Biochemist: The target is a DNA-binding protein from Pseudomonadota: MTLRTADEAKAELRAKGVSITQWAIANRFSPNLVFEVLGGRKKCVRGQTHEIAIKLGLKAGEICVDPASALESSRFVA

The starting antibody Fv, numbered sequentially along each chain, is: VH: EVQLVESGGGLVQPGGSLRLSCAASGFTFSDFTMHWVRQAPGKGLEWVSAISANSSLIYYADSVKGRFTISRDNSKNTLYLQMNSLRAEDTAVYYCARLYLGDDYSEDDADVWGQGTLVTVSS VL: DIQMTQSPSSLSASVGDRVTITCQASQDIRNYLNWYQQKPGKAPKLLIYDATSLQTGVPSRFSGSGSGTDFTFTISSLQPEDIATYYCQQNFVYPITFGQGTKVEIK

Computed backbone of the complex, before any changes:
Amino acid sequence: MTLRTADEAKAELRAKGVSITQWAIANRFSPNLVFEVLGGRKKCVRGQTHEIAIKLGLKAGEICVDPASALESSRFVA
Amino acid sequence: EVQLVESGGGLVQPGGSLRLSCAASGFTFSDFTMHWVRQAPGKGLEWVSAISANSSLIYYADSVKGRFTISRDNSKNTLYLQMNSLRAEDTAVYYCARLYLGDDYSEDDADVWGQGTLVTVSS
Amino acid sequence: DIQMTQSPSSLSASVGDRVTITCQASQDIRNYLNWYQQKPGKAPKLLIYDATSLQTGVPSRFSGSGSGTDFTFTISSLQPEDIATYYCQQNFVYPITFGQGTKVEIK
Repeated sequence: MTLRTADEAKAELRAKGVSITQWAIANRFSPNLVFEVLGGRKKCVRGQTHEIAIKLGLKAGEICVDPASALESSRFVA
Repeated sequence: EVQLVESGGGLVQPGGSLRLSCAASGFTFSDFTMHWVRQAPGKGLEWVSAISANSSLIYYADSVKGRFTISRDNSKNTLYLQMNSLRAEDTAVYYCARLYLGDDYSEDDADVWGQGTLVTVSS
Repeated sequence: DIQMTQSPSSLSASVGDRVTITCQASQDIRNYLNWYQQKPGKAPKLLIYDATSLQTGVPSRFSGSGSGTDFTFTISSLQPEDIATYYCQQNFVYPITFGQGTKVEIK
């Protein structure tokens, strides 16, 4: 798994002709939260910003759809 | 205690310039997007501008684009708004704000607003 | 840009009355809607976040409902200290936009 920086994520979207807003809507994220994550908001530890950071490739982790099973998951890959 | 304190408001003639400052304390300023919101006398709230934590993303309302410049100095915990080519319709109280933007809520994500600083644009 | 249409512009009610304010977004904003209270000469205060969640320290007589484009703010039993102007605000996409406000007065 290859992580990327926020600048690399923005550059990749530009190279593919996809705006940050288009990407956010397509993934059912708030465009403002995607901008928040790309703009250096530090706290992306749970909720939508956690999912955004993973899908942008900014960090490793899992998206858990059922919180009750969270501790039953396999270990996260960095 | 979390605080935002605006300064730099005053009376200015049309076409003039003014620079607002906002001093932040009680939280890690460099972790947050910061906003300017204004309110003309007797009118509603109007969002003006935002600057991301690392300054890499900057947004303006159409009404101020090209005339106002938002900036920040994270080493001084200070937000700025440079206002050029001022018009009568820019007359307002200007608030510095840290706004909650709809992630998983915590106390660190709560709104913080300053007291506002009045800008009057008049002959 | 997302327009927020708030209704009514003003209202007058008696202490103890149920007050309802509506807000309509020009596009689907899911639950990315906040409600603010502003008293004269003061900064706005966040009351309701994420359309329905009550901010810490806000009395339980305040509530919010709705999602998508249609949202409602309710004061279940109006109190004298609730005289204020109330704003809805979408924070789904920039530019952030507010409703025009609803001024609430006591008869």

Structural biologist: All structures and outcomes here are computed, and none has been checked by experiment.

Biochemist: What happens with VH Ser52 to Asn and VH Asp104 to Tyr?

Structural biologist: The modelled interface deteriorates. Originally, VH Ser52 rests against target Gly39, and VH Asp104 forms a salt bridge with target Arg46. Removing that charge may hurt, but this design cannot be placed reliably, so its contacts are unknown.

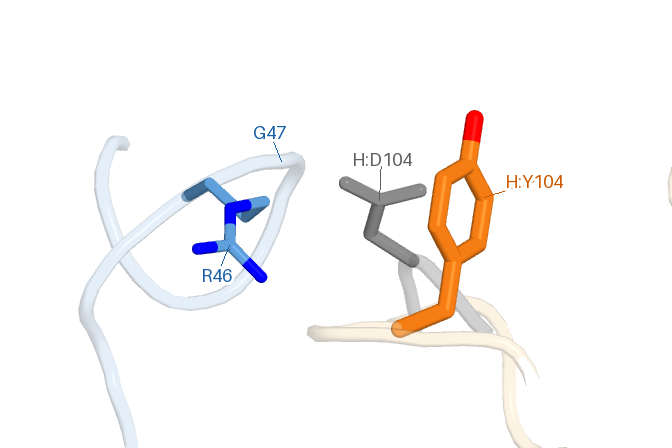
VH Asp104 to Tyr near target Arg46 and Gly47, with the old side chain gray, the new one orange and target residues blue. Dashes in these pictures mark polar contacts in a single prediction; only those that persist from model to model count as bonds in the text.

Biochemist: And VH Thr33 to Lys with VH Asn54 to Ile?

Structural biologist: That is a large predicted loss against the start, where VH Thr33 hydrogen-bonds to target Glu36 and VH Asn54 to the backbone of target Gly39. Lysine may be too long, and isoleucine has no polar side chain, but no dependable pose shows what changes.

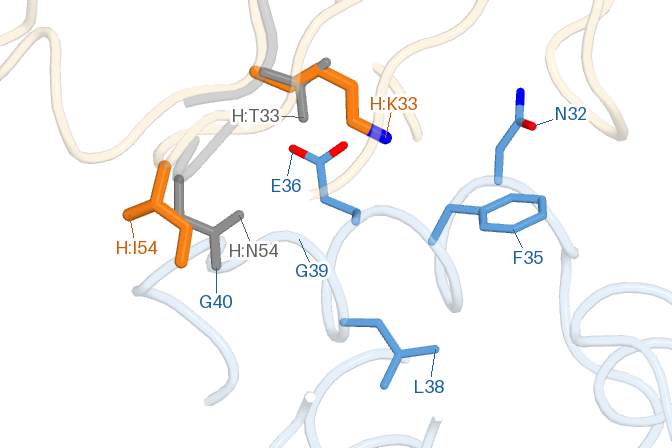
VH Thr33 to Lys and Asn54 to Ile, overlaid on the earlier pose near target Glu36 and Gly39.

Biochemist: What about VL Asn91 to Thr and VL Tyr94 to His?

Structural biologist: The modelled interface improves, making this the current lead. Both positions keep their backbone hydrogen bonds to target Asn32, though histidine gives up contact with target Phe35. Elsewhere, a repulsion between VL Arg30 and target Arg28 disappears, which may help, while VH Asp109 loses its salt bridge to target Arg41.

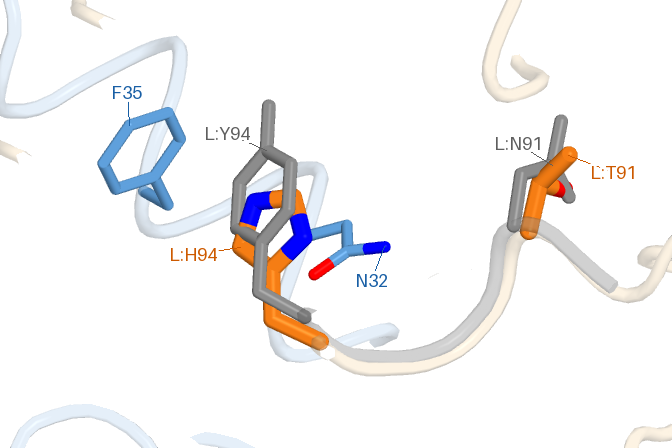
VL Asn91 to Thr and Tyr94 to His beside target Asn32 and Phe35.

Biochemist: How do VH Ala53 to Thr and VH Leu57 to Asp fare?

Structural biologist: They are computed to be unfavorable. VH Asp57 trades leucine's packing against target Phe35 and Leu38 for a salt bridge with target Lys10. VH Thr53 still hydrogen-bonds to target Gly39, but VH Asn54 lets go of it. The new charge pair apparently cannot repay those losses.

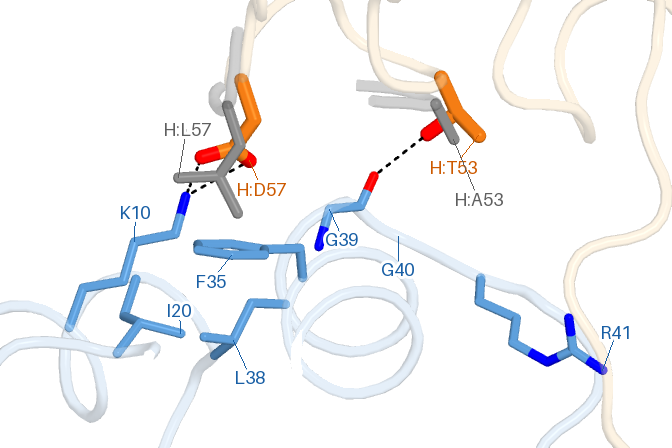
VH Ala53 to Thr and Leu57 to Asp near target Lys10, Phe35, Leu38 and Gly39.

Biochemist: And VH Tyr59 to Ser with VL Val93 to Asp?

Structural biologist: A predicted gain, so both join the current lead. VH Ser59 still touches target Phe35, and VL Asp93 still touches target Pro31, while VH Leu101 shifts from target Glu36 to Asn32. These contacts do not explain the gain.

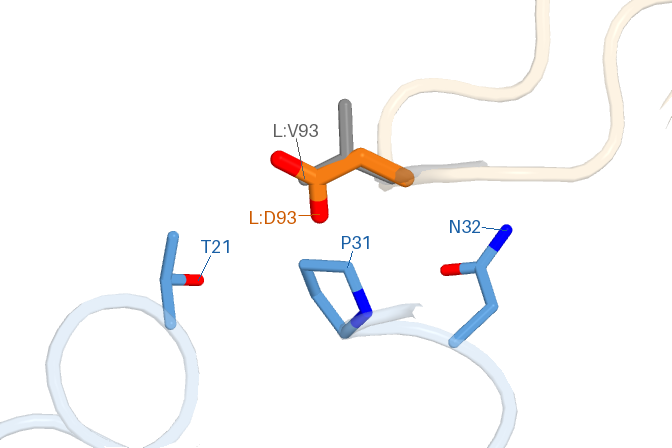
VL Val93 to Asp near target Thr21, Pro31 and Asn32.

Biochemist: What does VH Asn54 to Ile do alongside VL Thr91 to Glu?

Structural biologist: The pair is predicted to be harmful. Both keep their own backbone hydrogen bonds, but VH Ile54 cannot make asparagine's side-chain bond to target Gly39, and VH Ser56 loses its bond to target Lys10. This loop may prefer a small polar residue, though the glutamate could share the blame.

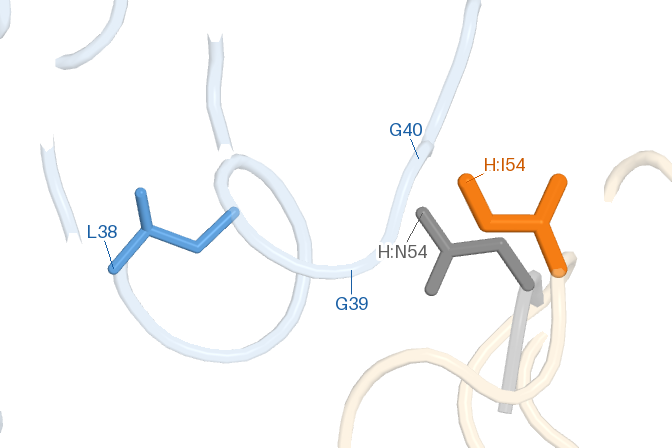
VH Asn54 to Ile beside target Leu38, Gly39 and Gly40.

Biochemist: How about VL Phe92 to Leu and VL Asp93 to Glu?

Structural biologist: The prediction hardly moves, and the current lead stays. VL Leu92 preserves the backbone bonds to target Ser30 and Asn32, and VL Glu93 keeps an acid against target Pro31.

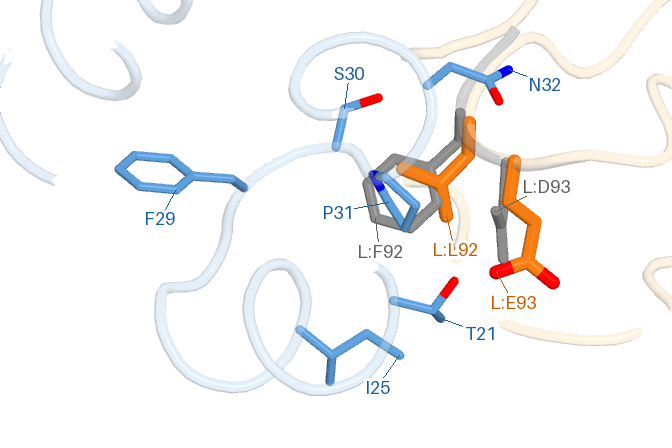
VL Phe92 to Leu and Asp93 to Glu near target Ser30, Pro31 and Asn32.

Biochemist: And VH Asp31 to Tyr with VL His94 to Tyr?

Structural biologist: The modelled interface deteriorates sharply. In the current lead, VL His94 bonds to target Asn32 through both backbone and side chain; tyrosine keeps the packing but neither bond. VH Tyr31 still meets target Lys42, now without a complementary charge, and VH Asp104 loses its bonds to target Lys43. Either substitution could be responsible.

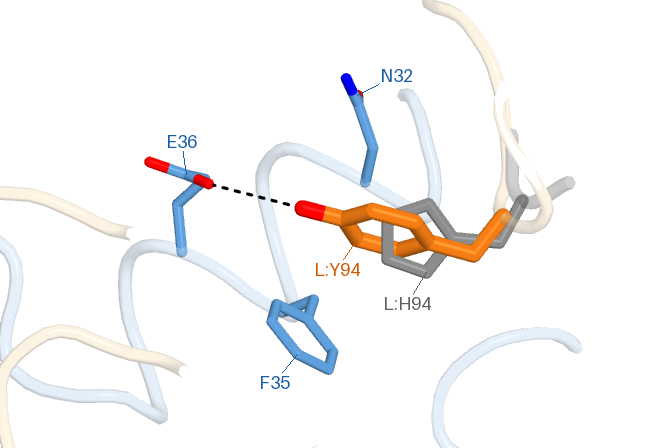
VL His94 to Tyr beside target Asn32, Phe35 and Glu36.

Biochemist: What comes of VH Ala53 to Ile and VH Leu57 to Ile?

Structural biologist: They are predicted to be harmless, but are not kept. VH Ile57 retains hydrophobic contact with target Phe35 and Leu38. The loop loses hydrogen bonds to target Gly39, perhaps offset by a new salt bridge between VH Asp31 and target Lys42.

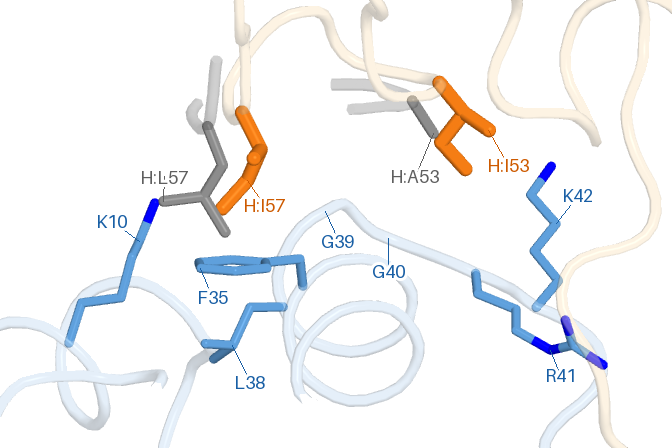
VH Ala53 to Ile and Leu57 to Ile near target Phe35, Leu38, Gly39 and Lys42.

Biochemist: And VH Leu57 to Thr with VH Asp109 to Trp?

Structural biologist: This design shows a predicted loss and sits differently on the target. VH Leu57 had nestled among target Lys10, Ile20, Phe35 and Leu38, and VH Asp109 had paired with target Lys43. Neither replacement holds a stable contact, suggesting that the hydrophobic anchor, the charge or both matter.

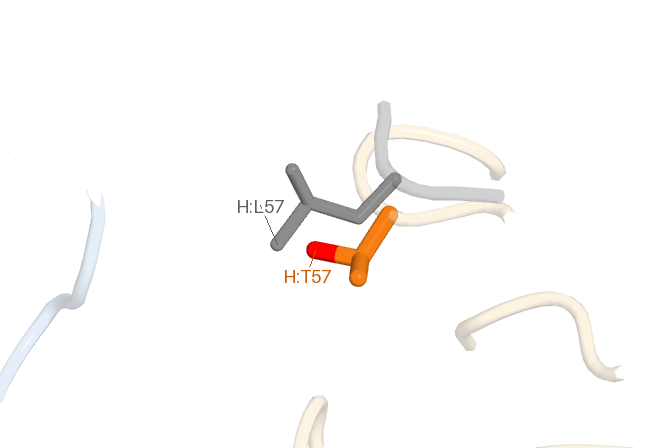
VH Leu57 to Thr, with the old binder overlaid on the new pose and no target residue close enough to draw.

Biochemist: What about VH Ile58 to Leu and VL Phe92 to Ser?

Structural biologist: They are computed to be neutral, so the current lead stands. Either residue at VH 58 only grazes target Phe35. VL Ser92 gives up the ring's packing, and its neighbors lose contacts with target Asn32, but its own backbone bonds to target Ser30 and Asn32 survive. Those may matter more than the ring.

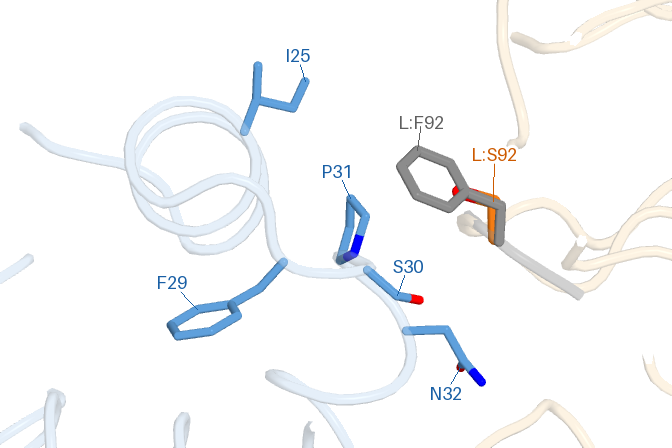
VL Phe92 to Ser near target Ser30, Pro31 and Asn32.

Biochemist: How do VH Asn54 to Asp and VH Leu101 to Ala fare?

Structural biologist: They are predicted to be helpful, and both enter the current lead. VH Asp54 keeps the backbone bond to target Gly39 but loses the side-chain one. VH Ala101 only brushes target Asn32, where leucine packed, and VH Ala50 now reaches target Phe35. Less bulk may let the surfaces settle together, and the added acid may suit the basic surroundings.

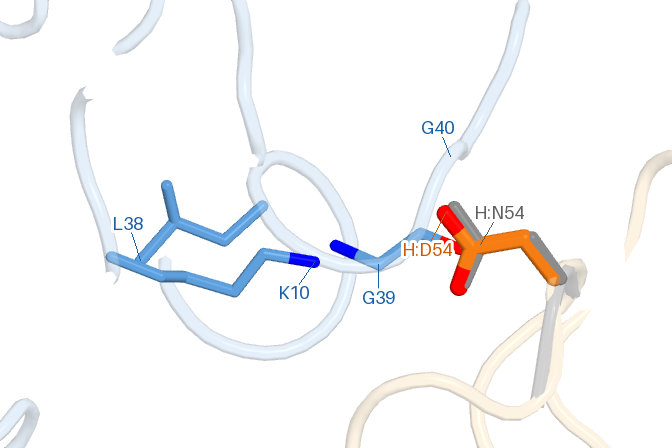
VH Asn54 to Asp near target Lys10, Gly39 and Gly40.

Biochemist: And VH Leu99 to Met with VL Ser53 to Asn?

Structural biologist: The modelled interface is essentially unchanged, and neither is kept. Before and after, VH 99 scarcely reaches target Glu36, and VL 53 has no lasting target contact.

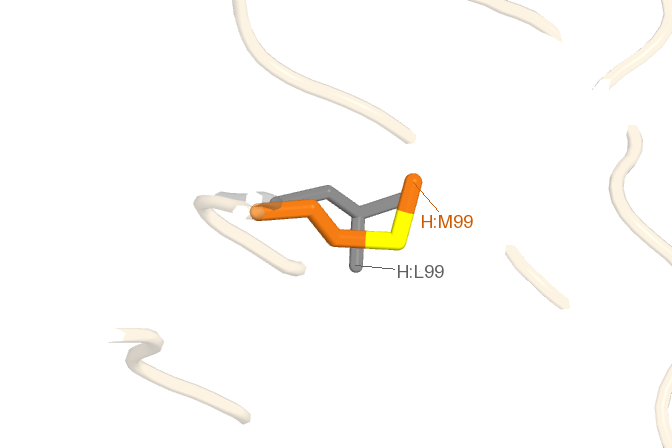
VH Leu99 to Met, with no target residue near enough to show.

Biochemist: What happens with VH Ala101 to Leu and VL Gln55 to Glu?

Structural biologist: The result is a predicted loss. The restored leucine presses against target Glu36, while VH Ala50 leaves target Phe35 and VH Asp103 loses packing with target Gly47 and Gln48. VL 55 makes no consistent contact either way, so bulk at VH 101 is the likelier cause, though unproven.

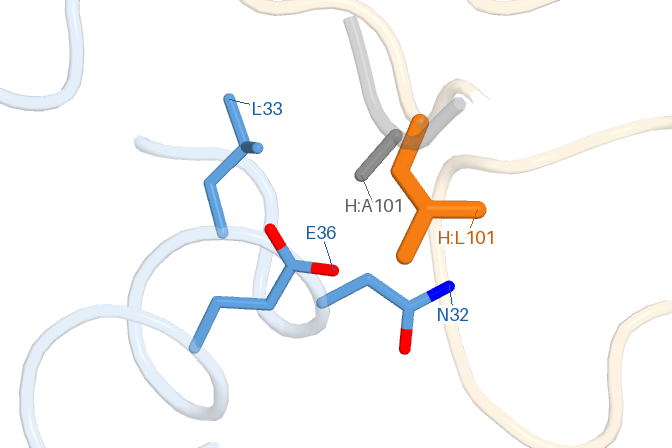
VH Ala101 to Leu beside target Asn32, Leu33 and Glu36.

Biochemist: And VH Asp103 to Ile with VL His94 to Phe?

Structural biologist: That design is computed to be unfavorable. VH Asp103 hydrogen-bonds to the backbone of target Gln48 and Thr49 and to that threonine's side chain, whereas isoleucine merely leans on the glutamine. VL Phe94 keeps histidine's packing but cannot replace its bond to target Asn32. Both polar losses plausibly contribute.

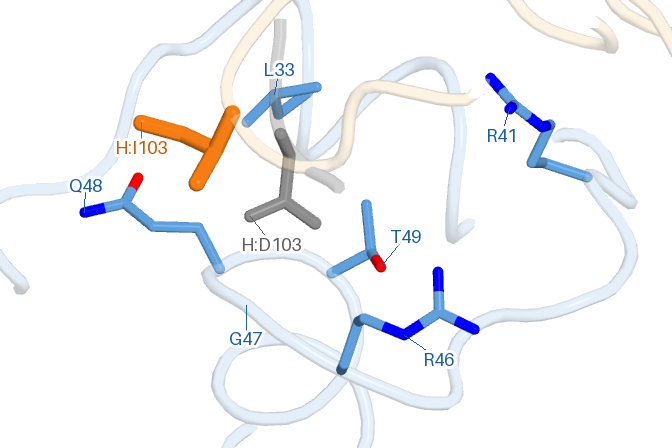
VH Asp103 to Ile near target Leu33, Gln48 and Thr49.

Biochemist: How about VH Ile58 to Met and VH Tyr105 to Phe?

Structural biologist: The pair is predicted to be harmless and is not carried forward. VH 58 still only skims target Phe35, and VH 105 loses just a glancing contact with target Lys43.

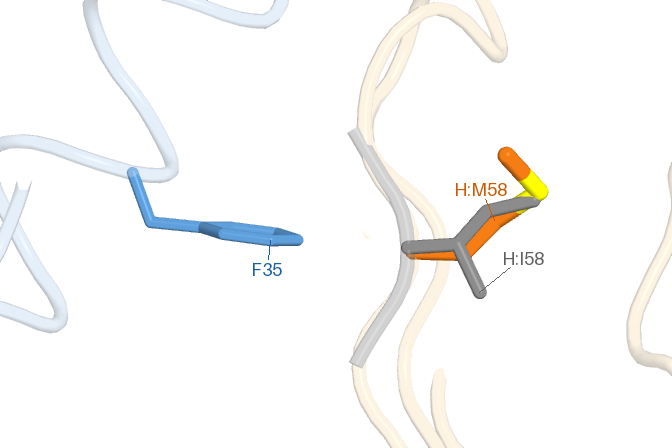
VH Ile58 to Met near target Phe35.

Biochemist: Which design comes out best overall?

Structural biologist: The one carrying VH Asp54, Ser59 and Ala101 with VL Thr91, Asp93 and His94. It is a large predicted gain over the start, with a confidently modelled interface.

Its sequence is: VH: EVQLVESGGGLVQPGGSLRLSCAASGFTFSDFTMHWVRQAPGKGLEWVSAISADSSLISYADSVKGRFTISRDNSKNTLYLQMNSLRAEDTAVYYCARLYAGDDYSEDDADVWGQGTLVTVSS VL: DIQMTQSPSSLSASVGDRVTITCQASQDIRNYLNWYQQKPGKAPKLLIYDATSLQTGVPSRFSGSGSGTDFTFTISSLQPEDIATYYCQQTFDHPITFGQGTKVEIK

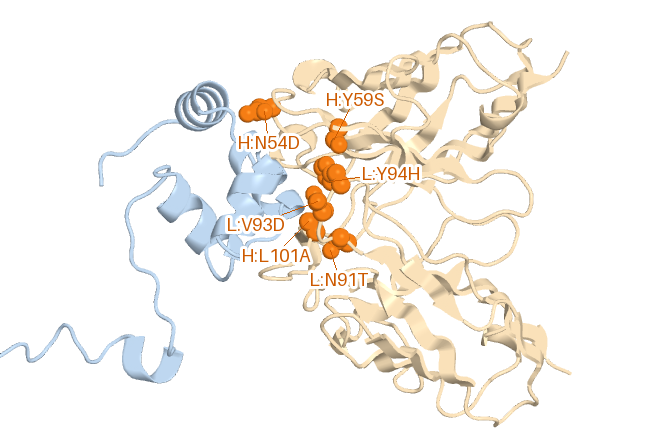
The final complex, with the target pale blue, the binder pale orange and side chains that differ from the start as orange spheres.

Biochemist: So what does this target want from a binder?

Structural biologist: The substitutions come in pairs, so individual preferences are inferences. The predictions favor acids at VH 104 and 109 facing target Lys43, with VH 104 also reaching target Arg46, and aspartate at VH 103 bonding to target Gln48 and Thr49. They favor leucine or isoleucine at VH 57 against target Phe35 and Leu38, a small polar residue at VH 54 beside target Gly39, and little bulk at VH 101.

Around target Asn32, they favor histidine at VL 94 and backbone bonds from VL 91 and 92, with latitude in the VL 92 side chain. They disfavor polar residues at VH 57, isoleucine at VH 54, tyrosine or phenylalanine at VL 94, and bulky uncharged replacements for the VH aspartates that face the target.